Designing a minibinder for a Persicimonas caeni four helix bundle protein

The target is a four helix bundle protein from Persicimonas caeni, or possibly one domain of it.

Target sequence: MLGHEKLEVYGVALEFFALTSGTLEAIPRGHSKLKDQLDRASTSIMLNIAEGAGKRLPADKANFYTIARGSAFESAAVYDALQVRRLISDHDHEQGKWLLKRVVSMLNSMILNRVAQQ

Starting binder, 66 residues: MEELTEEERELLRKLLRLAPDARKYVVKVIERKRREGASEDEVAQKVRLKDALEDVYDMFEAELNA

Structure prediction before any mutation:
């Protein structure tokens, strides 16, 4: 069993994906490029976590978790852009950034654990 | 096999509520993109996510009810 690590990271990523899905639906018509960027980046977080969890070798796991982390940084940047353009509320911006900080924190630990071999 | 803590059980219950909603959203996105003429390559990532959410739900349910 993968234990607590897999359960927690999937859970936070799923919470972020759910928040983002609602946020995207609330954005006015137009803004296709930003919407598509966020949609792709939030999807990539989930998929790369799942890919990494399925790999046997620690180095392979770390590679996918690194990609997921990059997608989390991209998602954060898009949330900032949406806030600057006043397309999302300050509350949704704060919630999204909070969840992304948690995702990145967990991915950092998961990457380090695979590199360190402990 | 490890016993779940109460915190882990609460997290699993939350995730069991969220995953079906997320899957429904992903299905809606796929259907919309196909109606708009998207190729299978354009929706492939979303299809993979739809399937992964289904697998994750089954895993969470099995962990909670084991």
């Amino acid at each position: 069993m993968l234990g607590h690590e897999k359960l927690e990271v999937y859970g936070v990523a799923l919470e972020f994906f759910a928040l983002t899905s609602g946020t995207l639906e609330a954005i006015p018509r137009g803004h296709s490029k930003l919407k598509d960027q966020l949609d792709r980046a939030s999807t990539s977080i989930m998929l790369n976590i799942a890919e990494g969890a399925g790999k046997r070798l620690p180095a392979d796991k770390a590679n996918f978790y690194t990609i997921a982390r990059g997608s989390a940084f991209e998602s954060a940047a898009v949330y900032d852009a949406l806030q600057v353009r006043r397309l999302i509320s300050d509350h949704d911006h704060e919630q999204g950034k909070w969840l992304l900080k948690r995702v990145v924190s967990m991915l950092n630990s998961m990457i380090l654990n695979r590199v360190a071999q402990q | 096999m490890e016993e779940l803590t109460e915190e882990e059980r609460e997290l699993l219950r939350k995730l069991l509520r969220l995953a079906p909603d997320a899957r429904k959203y992903v299905v809606k996105v796929i259907e919309r993109k196909r109606r708009e003429g998207a190729s299978e390559d354009e929706v492939a990532q979303k299809v993979r996510l739809k399937d992964a959410l289904e697998d994750v739900y089954d895993m969470f349910e099995a962990e909670l009810n084991a």

The site covers the target's N-terminal residues and two helical stretches, His4 to Glu25 and Asp39 to Ala50. The binder meets it with two helices of its own. All structures and binding effects here are predicted by computer, not measured in a laboratory.

Every substitution is made in the binder. Each mutant is built on and compared with the template, meaning the best design so far.

1. Problem: Should we expect L11M/K14R/V56A to leave binding intact, or change it? Solution: Change it, for the better, the prediction says. On binder helix 1, Leu11 rests on target Leu7 and Glu8, whereas Met11 finds no steady contact. Arg14 keeps the positive charge and the salt bridge to target Glu15. On helix 2, Ala56 settles against target Tyr10, which Val56 only grazes. The smaller side chain may allow a closer fit, but no single substitution can be credited. This mutant becomes the template.

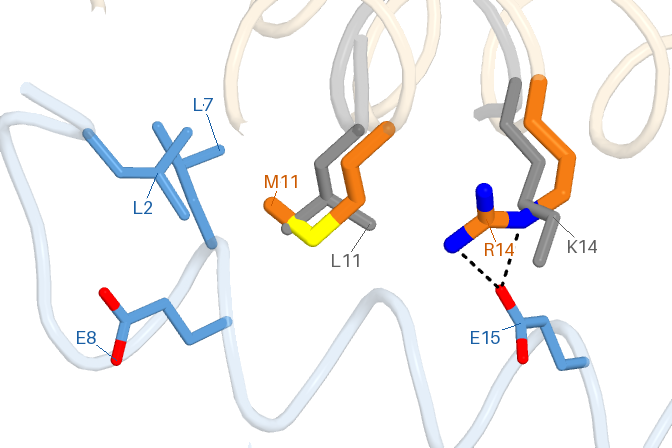
L11M and K14R near target Leu2, Leu7, Glu8 and Glu15, with old side chains in gray, new ones in orange and target residues in blue. The close-ups each come from a single predicted structure, whose polar contacts are dashed; the text follows the consensus of the predictions, so the two can differ.

2. Problem: Does the A19L mutant hold onto the target as well as before? Solution: Yes, and it is predicted to hold even better. Ala19, on binder helix 1, hardly reaches target Leu14, while leucine lies against both Leu14 and Tyr10. The longer nonpolar side chain probably fills spare room on this hydrophobic patch. Neighboring contacts shift both ways, with binder Met11 gaining target His4 and binder Ala22 losing target Phe17. A19L joins the template.

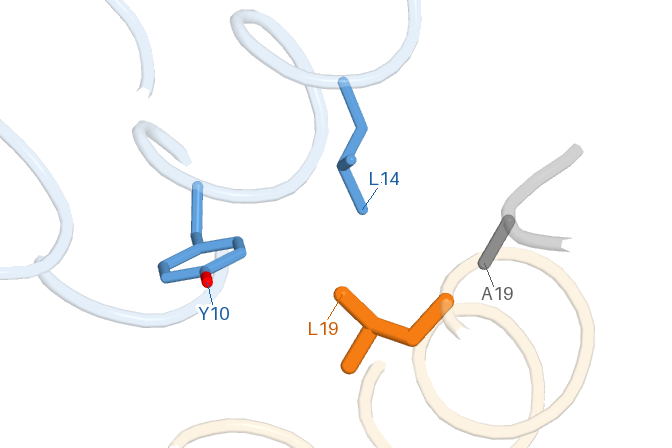
A19L beside target Tyr10 and Leu14.

3. Problem: What is the binding consequence of L12T/L15N/L49V? Solution: Greatly reduced predicted binding. On binder helix 1, Thr12 nearly loses target Leu7, and Asn15 trades target Leu7 and Tyr10 for Leu14. On helix 2, Val49 keeps target Thr43 and Leu47 but misses Phe17 and Met46. Replacing three leucines with smaller or more polar residues probably buries less hydrophobic surface, though their shares of the loss cannot be separated. The template stands.

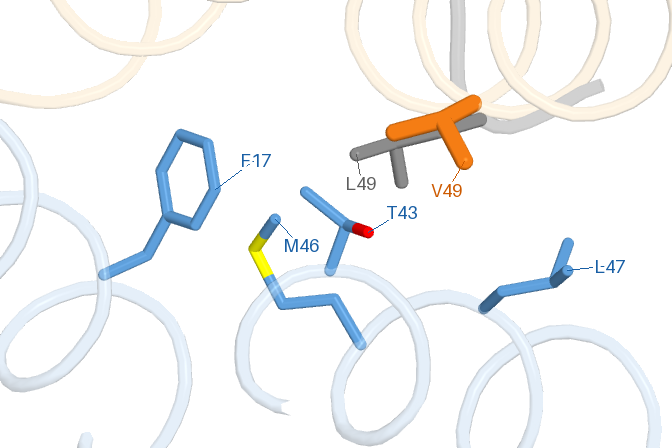
L49V among target Phe17, Thr43, Met46 and Leu47.

4. Problem: Should we expect M11T to preserve binding, or alter it? Solution: Alter it, for the worse, in the model. In the current template, binder Met11 spans target His4, Leu7 and Glu8. Threonine reaches only Leu7, and binder Glu8 also slips off that residue. A short, branched side chain seems unable to cover the same surface, and it suits a helix less well. Met11 stays.

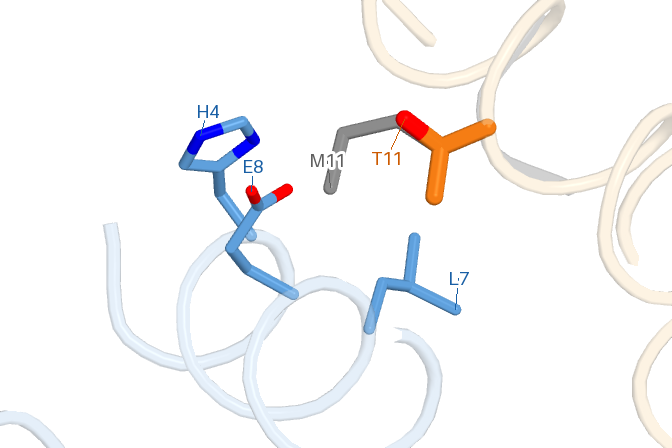
M11T near target His4, Leu7 and Glu8.

5. Problem: Does the F60Y mutant grip the target as well as the template does? Solution: No, its predicted grip is weaker. Near the end of binder helix 2, either ring sits against target Leu7 and Tyr10. Farther off, binder Lys33 loses a salt bridge to target Asp39. The local contacts do not explain the drop, though the added hydroxyl may be costly to bury without a partner. Phe60 is kept.

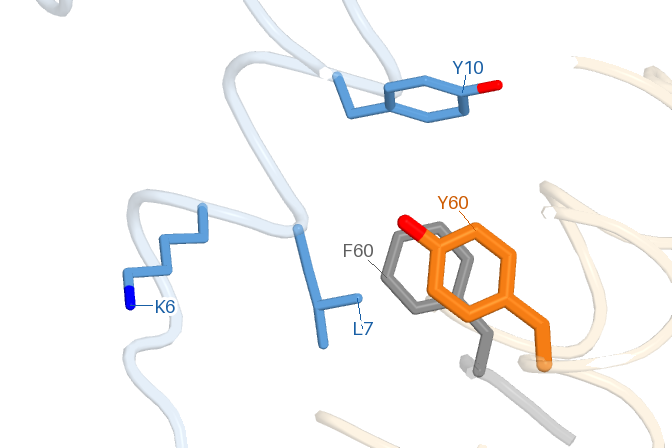
F60Y beside target Lys6, Leu7 and Tyr10.

6. Problem: How does R14Y affect binding? Solution: Predicted binding is essentially unaltered. In this template, binder Arg14 only brushes target Gly11 and Glu15, while tyrosine forms a hydrogen bond to Glu15. Exchanging a positive charge for a hydrogen bond may be a roughly even trade beside this acidic residue. Arg14 remains.

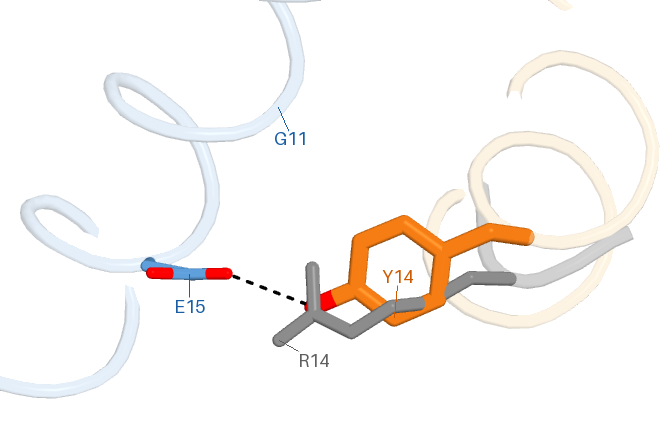
R14Y near target Gly11 and Glu15.

7. Problem: Should we expect L18R to leave binding intact, or change it? Solution: Leave it about intact, by the calculation. Leu18, on binder helix 1, makes only glancing contact with target Leu14. Arginine lies along target Leu14 and Glu15 and hydrogen bonds to the backbone of Gly11. The extra contacts bring no clear gain, perhaps because ordering a long, charged side chain has its own cost. The template keeps Leu18.

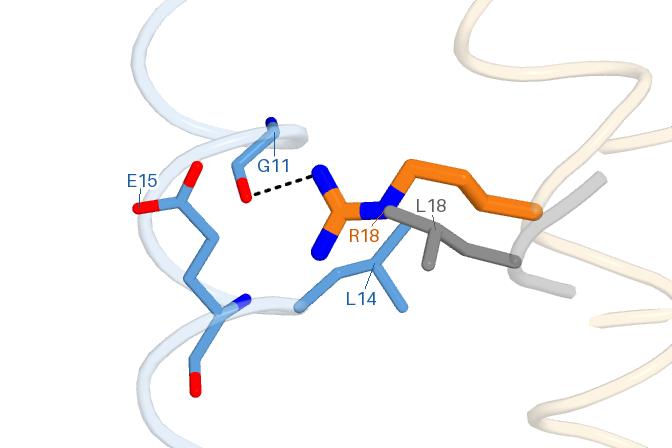
L18R with target Gly11, Leu14 and Glu15.

8. Problem: Does the F60L mutant hold onto the target as firmly as before? Solution: No, it is predicted to hold less well. Binder Phe60 presses against target Leu7 and Tyr10, whereas leucine just skims Leu2 and Leu7. Binder Met11 also loses target His4, and binder Glu8 swaps target Leu7 for a hydrogen bond to His4. Being hydrophobic appears insufficient at position 60 without the ring's breadth. Phe60 stays.

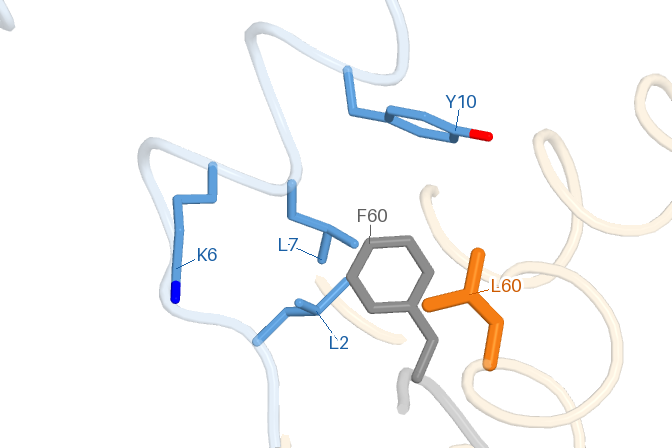
F60L near target Leu2, Lys6, Leu7 and Tyr10.

9. Problem: What does F60H do to binding? Solution: It sharply reduces predicted binding. Histidine loses phenylalanine's contact with target Leu7 and scarcely meets Tyr10. Binder helix 1 rearranges its contacts too, with Leu19 leaving target Leu14 and Ala22 taking it up. A smaller, polar ring is probably a poor match for this nonpolar surface. The template is unchanged.

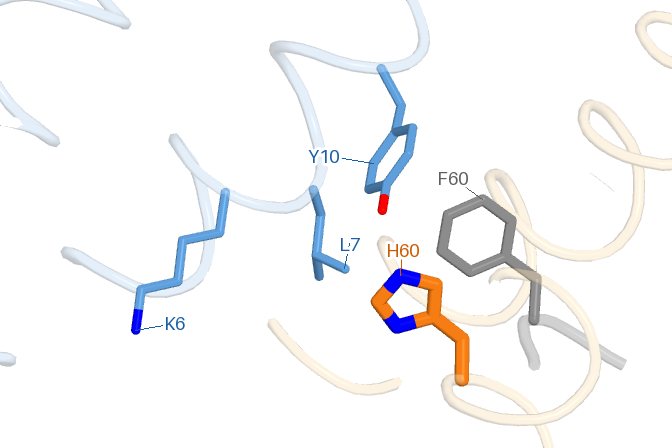
F60H beside target Lys6, Leu7 and Tyr10.

10. Problem: Should we expect E7L to preserve binding, or alter it? Solution: Largely preserve it, the model suggests. Early in binder helix 1, glutamate and leucine both lean on target His4, so this contact does not seem to need a negative charge. A distant hydrogen bond appears between binder Tyr25 and target Glu25, without clear benefit. Glu7 is retained.

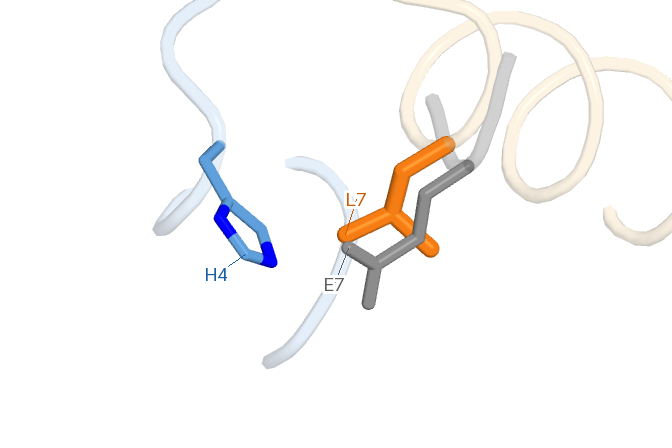
E7L next to target His4.

11. Problem: Does the E7K/Q45Y/R48V mutant bind as well as the template? Solution: No, it is predicted to bind less well. Binder Lys7 still meets target His4, and Val48 still meets target Leu47. On helix 2, Tyr45 keeps glutamine's contact with target Thr43, adds Arg40 and hydrogen bonds to Asp39. However, binder Lys33 loses its salt bridge to Asp39, and binder Leu49 loses target Met46. The bulky tyrosine may disturb its neighbors, but no substitution is tested alone. None is carried forward.

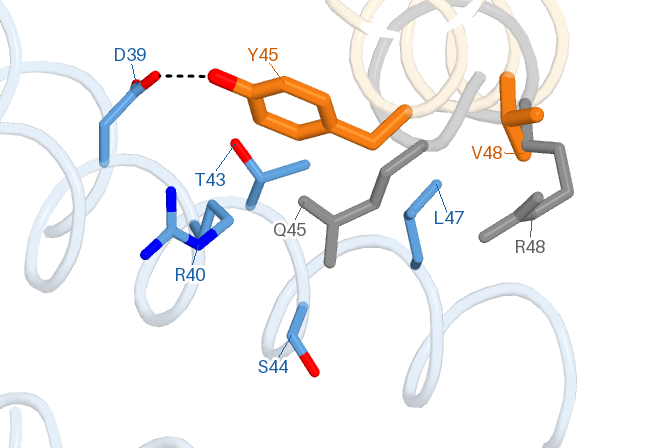
Q45Y and R48V with target Asp39, Arg40, Thr43, Ser44 and Leu47.

12. Problem: What is the binding consequence of M59E? Solution: Enhanced predicted binding. Met59, on binder helix 2, is only loosely in touch with target Lys6, whereas glutamate forms a salt bridge with it. Next door, binder Phe60 adds target Leu2 and Lys6. Binder Ala22 regains target Phe17, while Ala56 loses target Tyr10. Pairing opposite charges probably steadies this end of the interface. M59E joins the template.

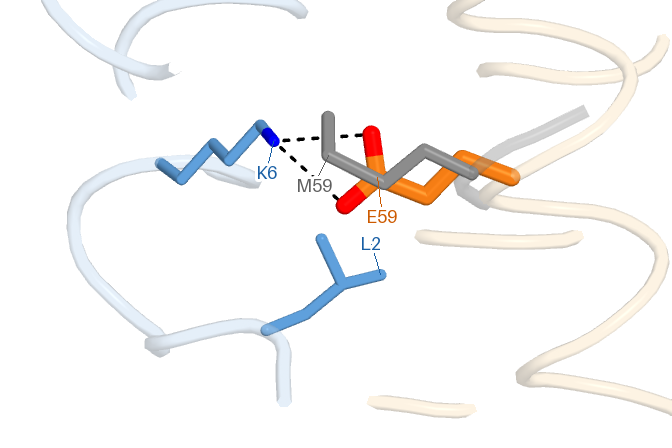
M59E near target Leu2 and Lys6.

13. Problem: Should we expect E8Q to leave binding intact, or change it? Solution: Change it, and much for the worse, according to the prediction. On binder helix 1, glutamine keeps glutamate's contact with target Leu7 and adds His4. Elsewhere, binder Met11 loses target His4, binder Leu15 loses target Tyr10, and binder Arg32 loses its salt bridge to target Glu25. Removing the charge may shift how the helix sits, but the contacts at position 8 do not explain so large a drop. Glu8 stays.

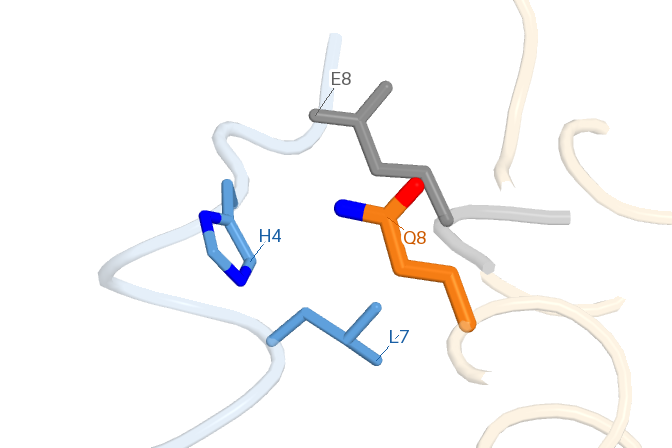
E8Q beside target His4 and Leu7.

14. Problem: Does the L15V mutant hold onto the target as well as before? Solution: No, the computed hold is weaker. Binder Leu15 bridges target Leu7 and Tyr10, while the shorter valine reaches only Tyr10. Binder Glu8 also leaves target Leu7, although Ala56 regains Tyr10. Asn15 in mutant 3 likewise misses Leu7, which suggests that leucine's nonpolar reach matters here. The template keeps Leu15.

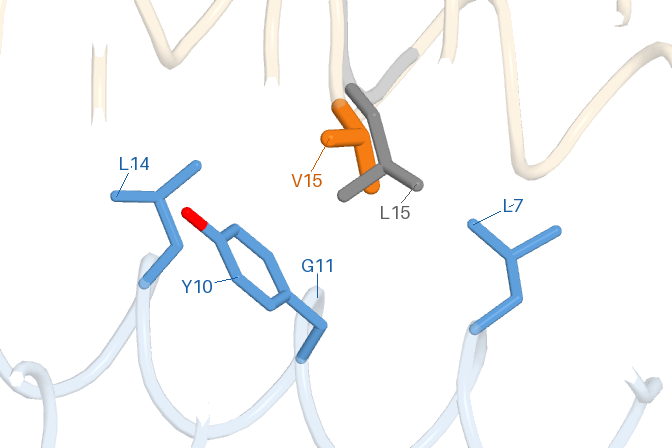
L15V among target Leu7, Tyr10, Gly11 and Leu14.

15. Problem: How does R23H affect binding? Solution: Predicted binding is about the same. Neither arginine nor histidine at this position on binder helix 1 makes a lasting contact with the target, which probably explains the indifference. Arg23 remains.

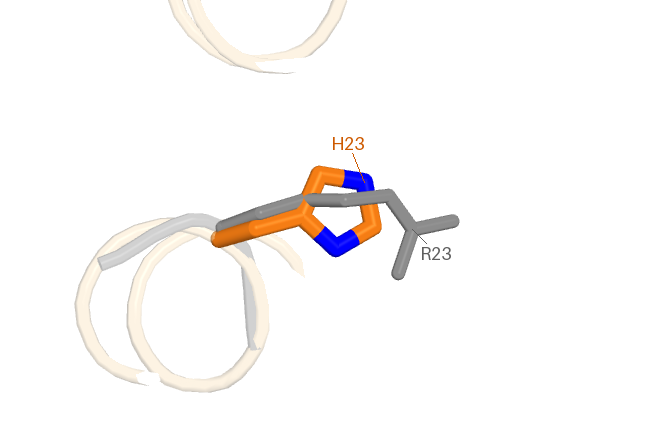
R23H, with no target residue close enough to be drawn.

16. Problem: Should we expect K33R to preserve binding, or alter it? Solution: Preserve it, as far as the model can tell. Late in binder helix 1, lysine and arginine each make only slight contact with target Asp39. The positive charge is conserved and the contact is marginal, which fits the lack of effect. Lys33 stays.

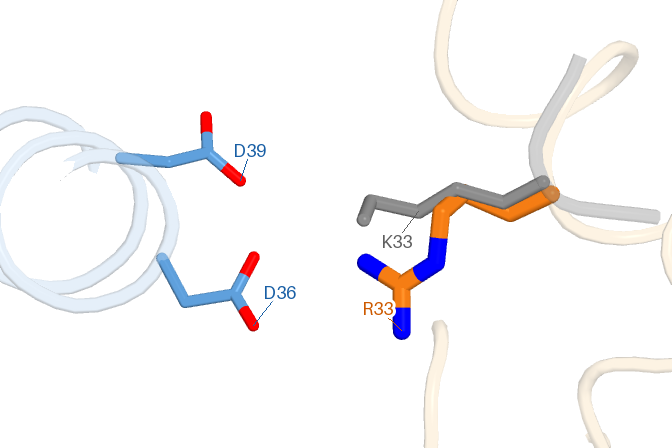
K33R near target Asp36 and Asp39.

17. Problem: With Glu59 now in the template, does the F60Y mutant bind as well as its parent? Solution: No, it is predicted to bind less well. Binder Phe60 now contacts target Leu2, Lys6, Leu7 and Tyr10, and tyrosine keeps only the last two. Gains elsewhere, including a salt bridge from binder Lys28 to target Glu25, do not compensate. Together with mutants 5, 8 and 9, this suggests a preference for a large ring without polar groups. Phe60 is kept.

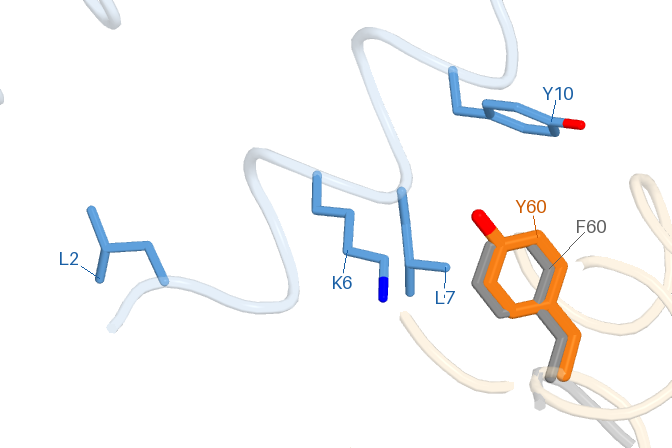
F60Y with target Leu2, Lys6, Leu7 and Tyr10.

18. Problem: What is the binding consequence of V26Y? Solution: Reduced predicted binding. Val26, on binder helix 1, rests on target Phe17. Tyrosine keeps that contact and extends to hydrogen bond with target Thr43. Meanwhile, binder Lys46 loses its own hydrogen bond to Thr43, binder Leu49 loses Phe17, and the salt bridge from binder Arg32 to target Glu25 breaks. The large ring appears to displace useful neighbors. Val26 stays.

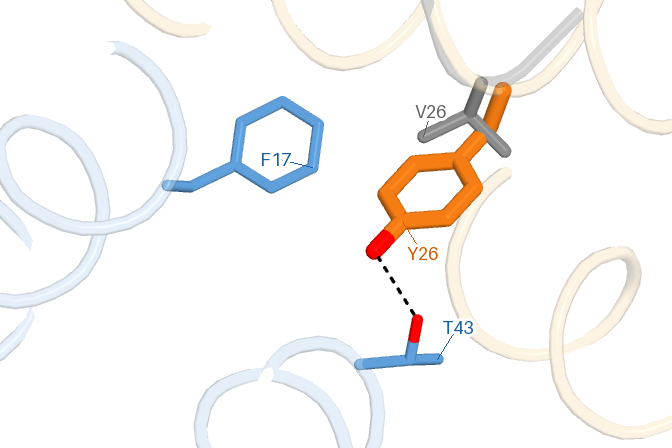
V26Y beside target Phe17 and Thr43.

19. Problem: Should we expect L49F to leave binding intact, or change it? Solution: Change it, for the worse, in the prediction. On binder helix 2, phenylalanine keeps leucine's contacts with target Phe17, Thr43 and Met46 and adds Leu47. But binder Arg48 loses target Leu47, binder Phe60 loses target Lys6, and binder Arg32 no longer pairs with target Glu25. The ring may be too bulky, while Val49 in mutant 3 falls short of Phe17 and Met46. Leu49 is retained.

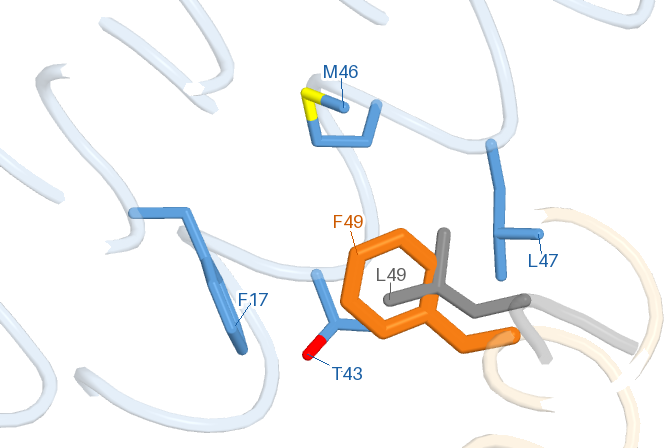
L49F among target Phe17, Thr43, Met46 and Leu47.

The best design overall is mutant 12, which carries L11M/K14R/A19L/V56A/M59E. It is predicted to bind far better than the starting binder, and its interface is modelled with confidence.

Final binder sequence: MEELTEEEREMLRRLLRLLPDARKYVVKVIERKRREGASEDEVAQKVRLKDALEDAYDEFEAELNA

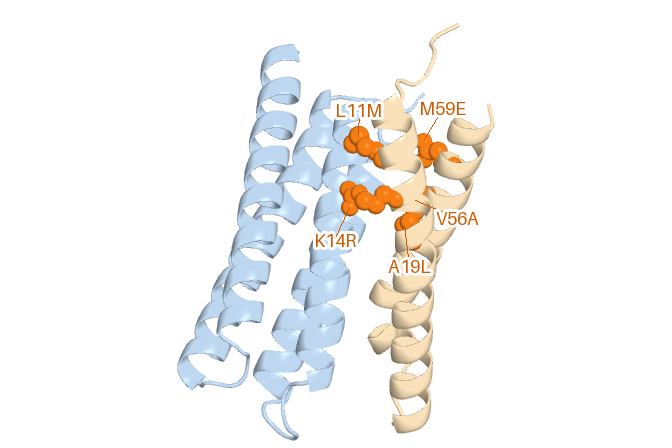
The final complex, with the target in pale blue, the binder in pale orange and the side chains that differ from the start as orange spheres.

What does this target want from a binder? The predictions favor well-fitted nonpolar cover over target Leu7, Tyr10 and Leu14. That means a long side chain such as methionine at binder position 11, leucines at 15 and 19, and phenylalanine at 60. Around target Phe17, Thr43 and Met46, they favor moderate size, with binder Val26 and Leu49 preferred to aromatic replacements.

Among charged residues, the predictions favor binder Glu59 opposite target Lys6, and keeping binder Glu8, though the reason for the latter is unclear. The final model also pairs binder Arg14, Arg32 and Lys46 with target Glu15, Glu25 and Asp39, respectively. Binder positions 7, 14, 18, 23 and 33 each tolerate the one replacement tested alone.

The changes to avoid, by these predictions, are shortening binder residues 11 or 15, putting tyrosine, leucine or histidine at 60, and crowding 26 or 49 with a ring. An added contact is no guarantee of better predicted binding, especially when neighboring residues give up theirs.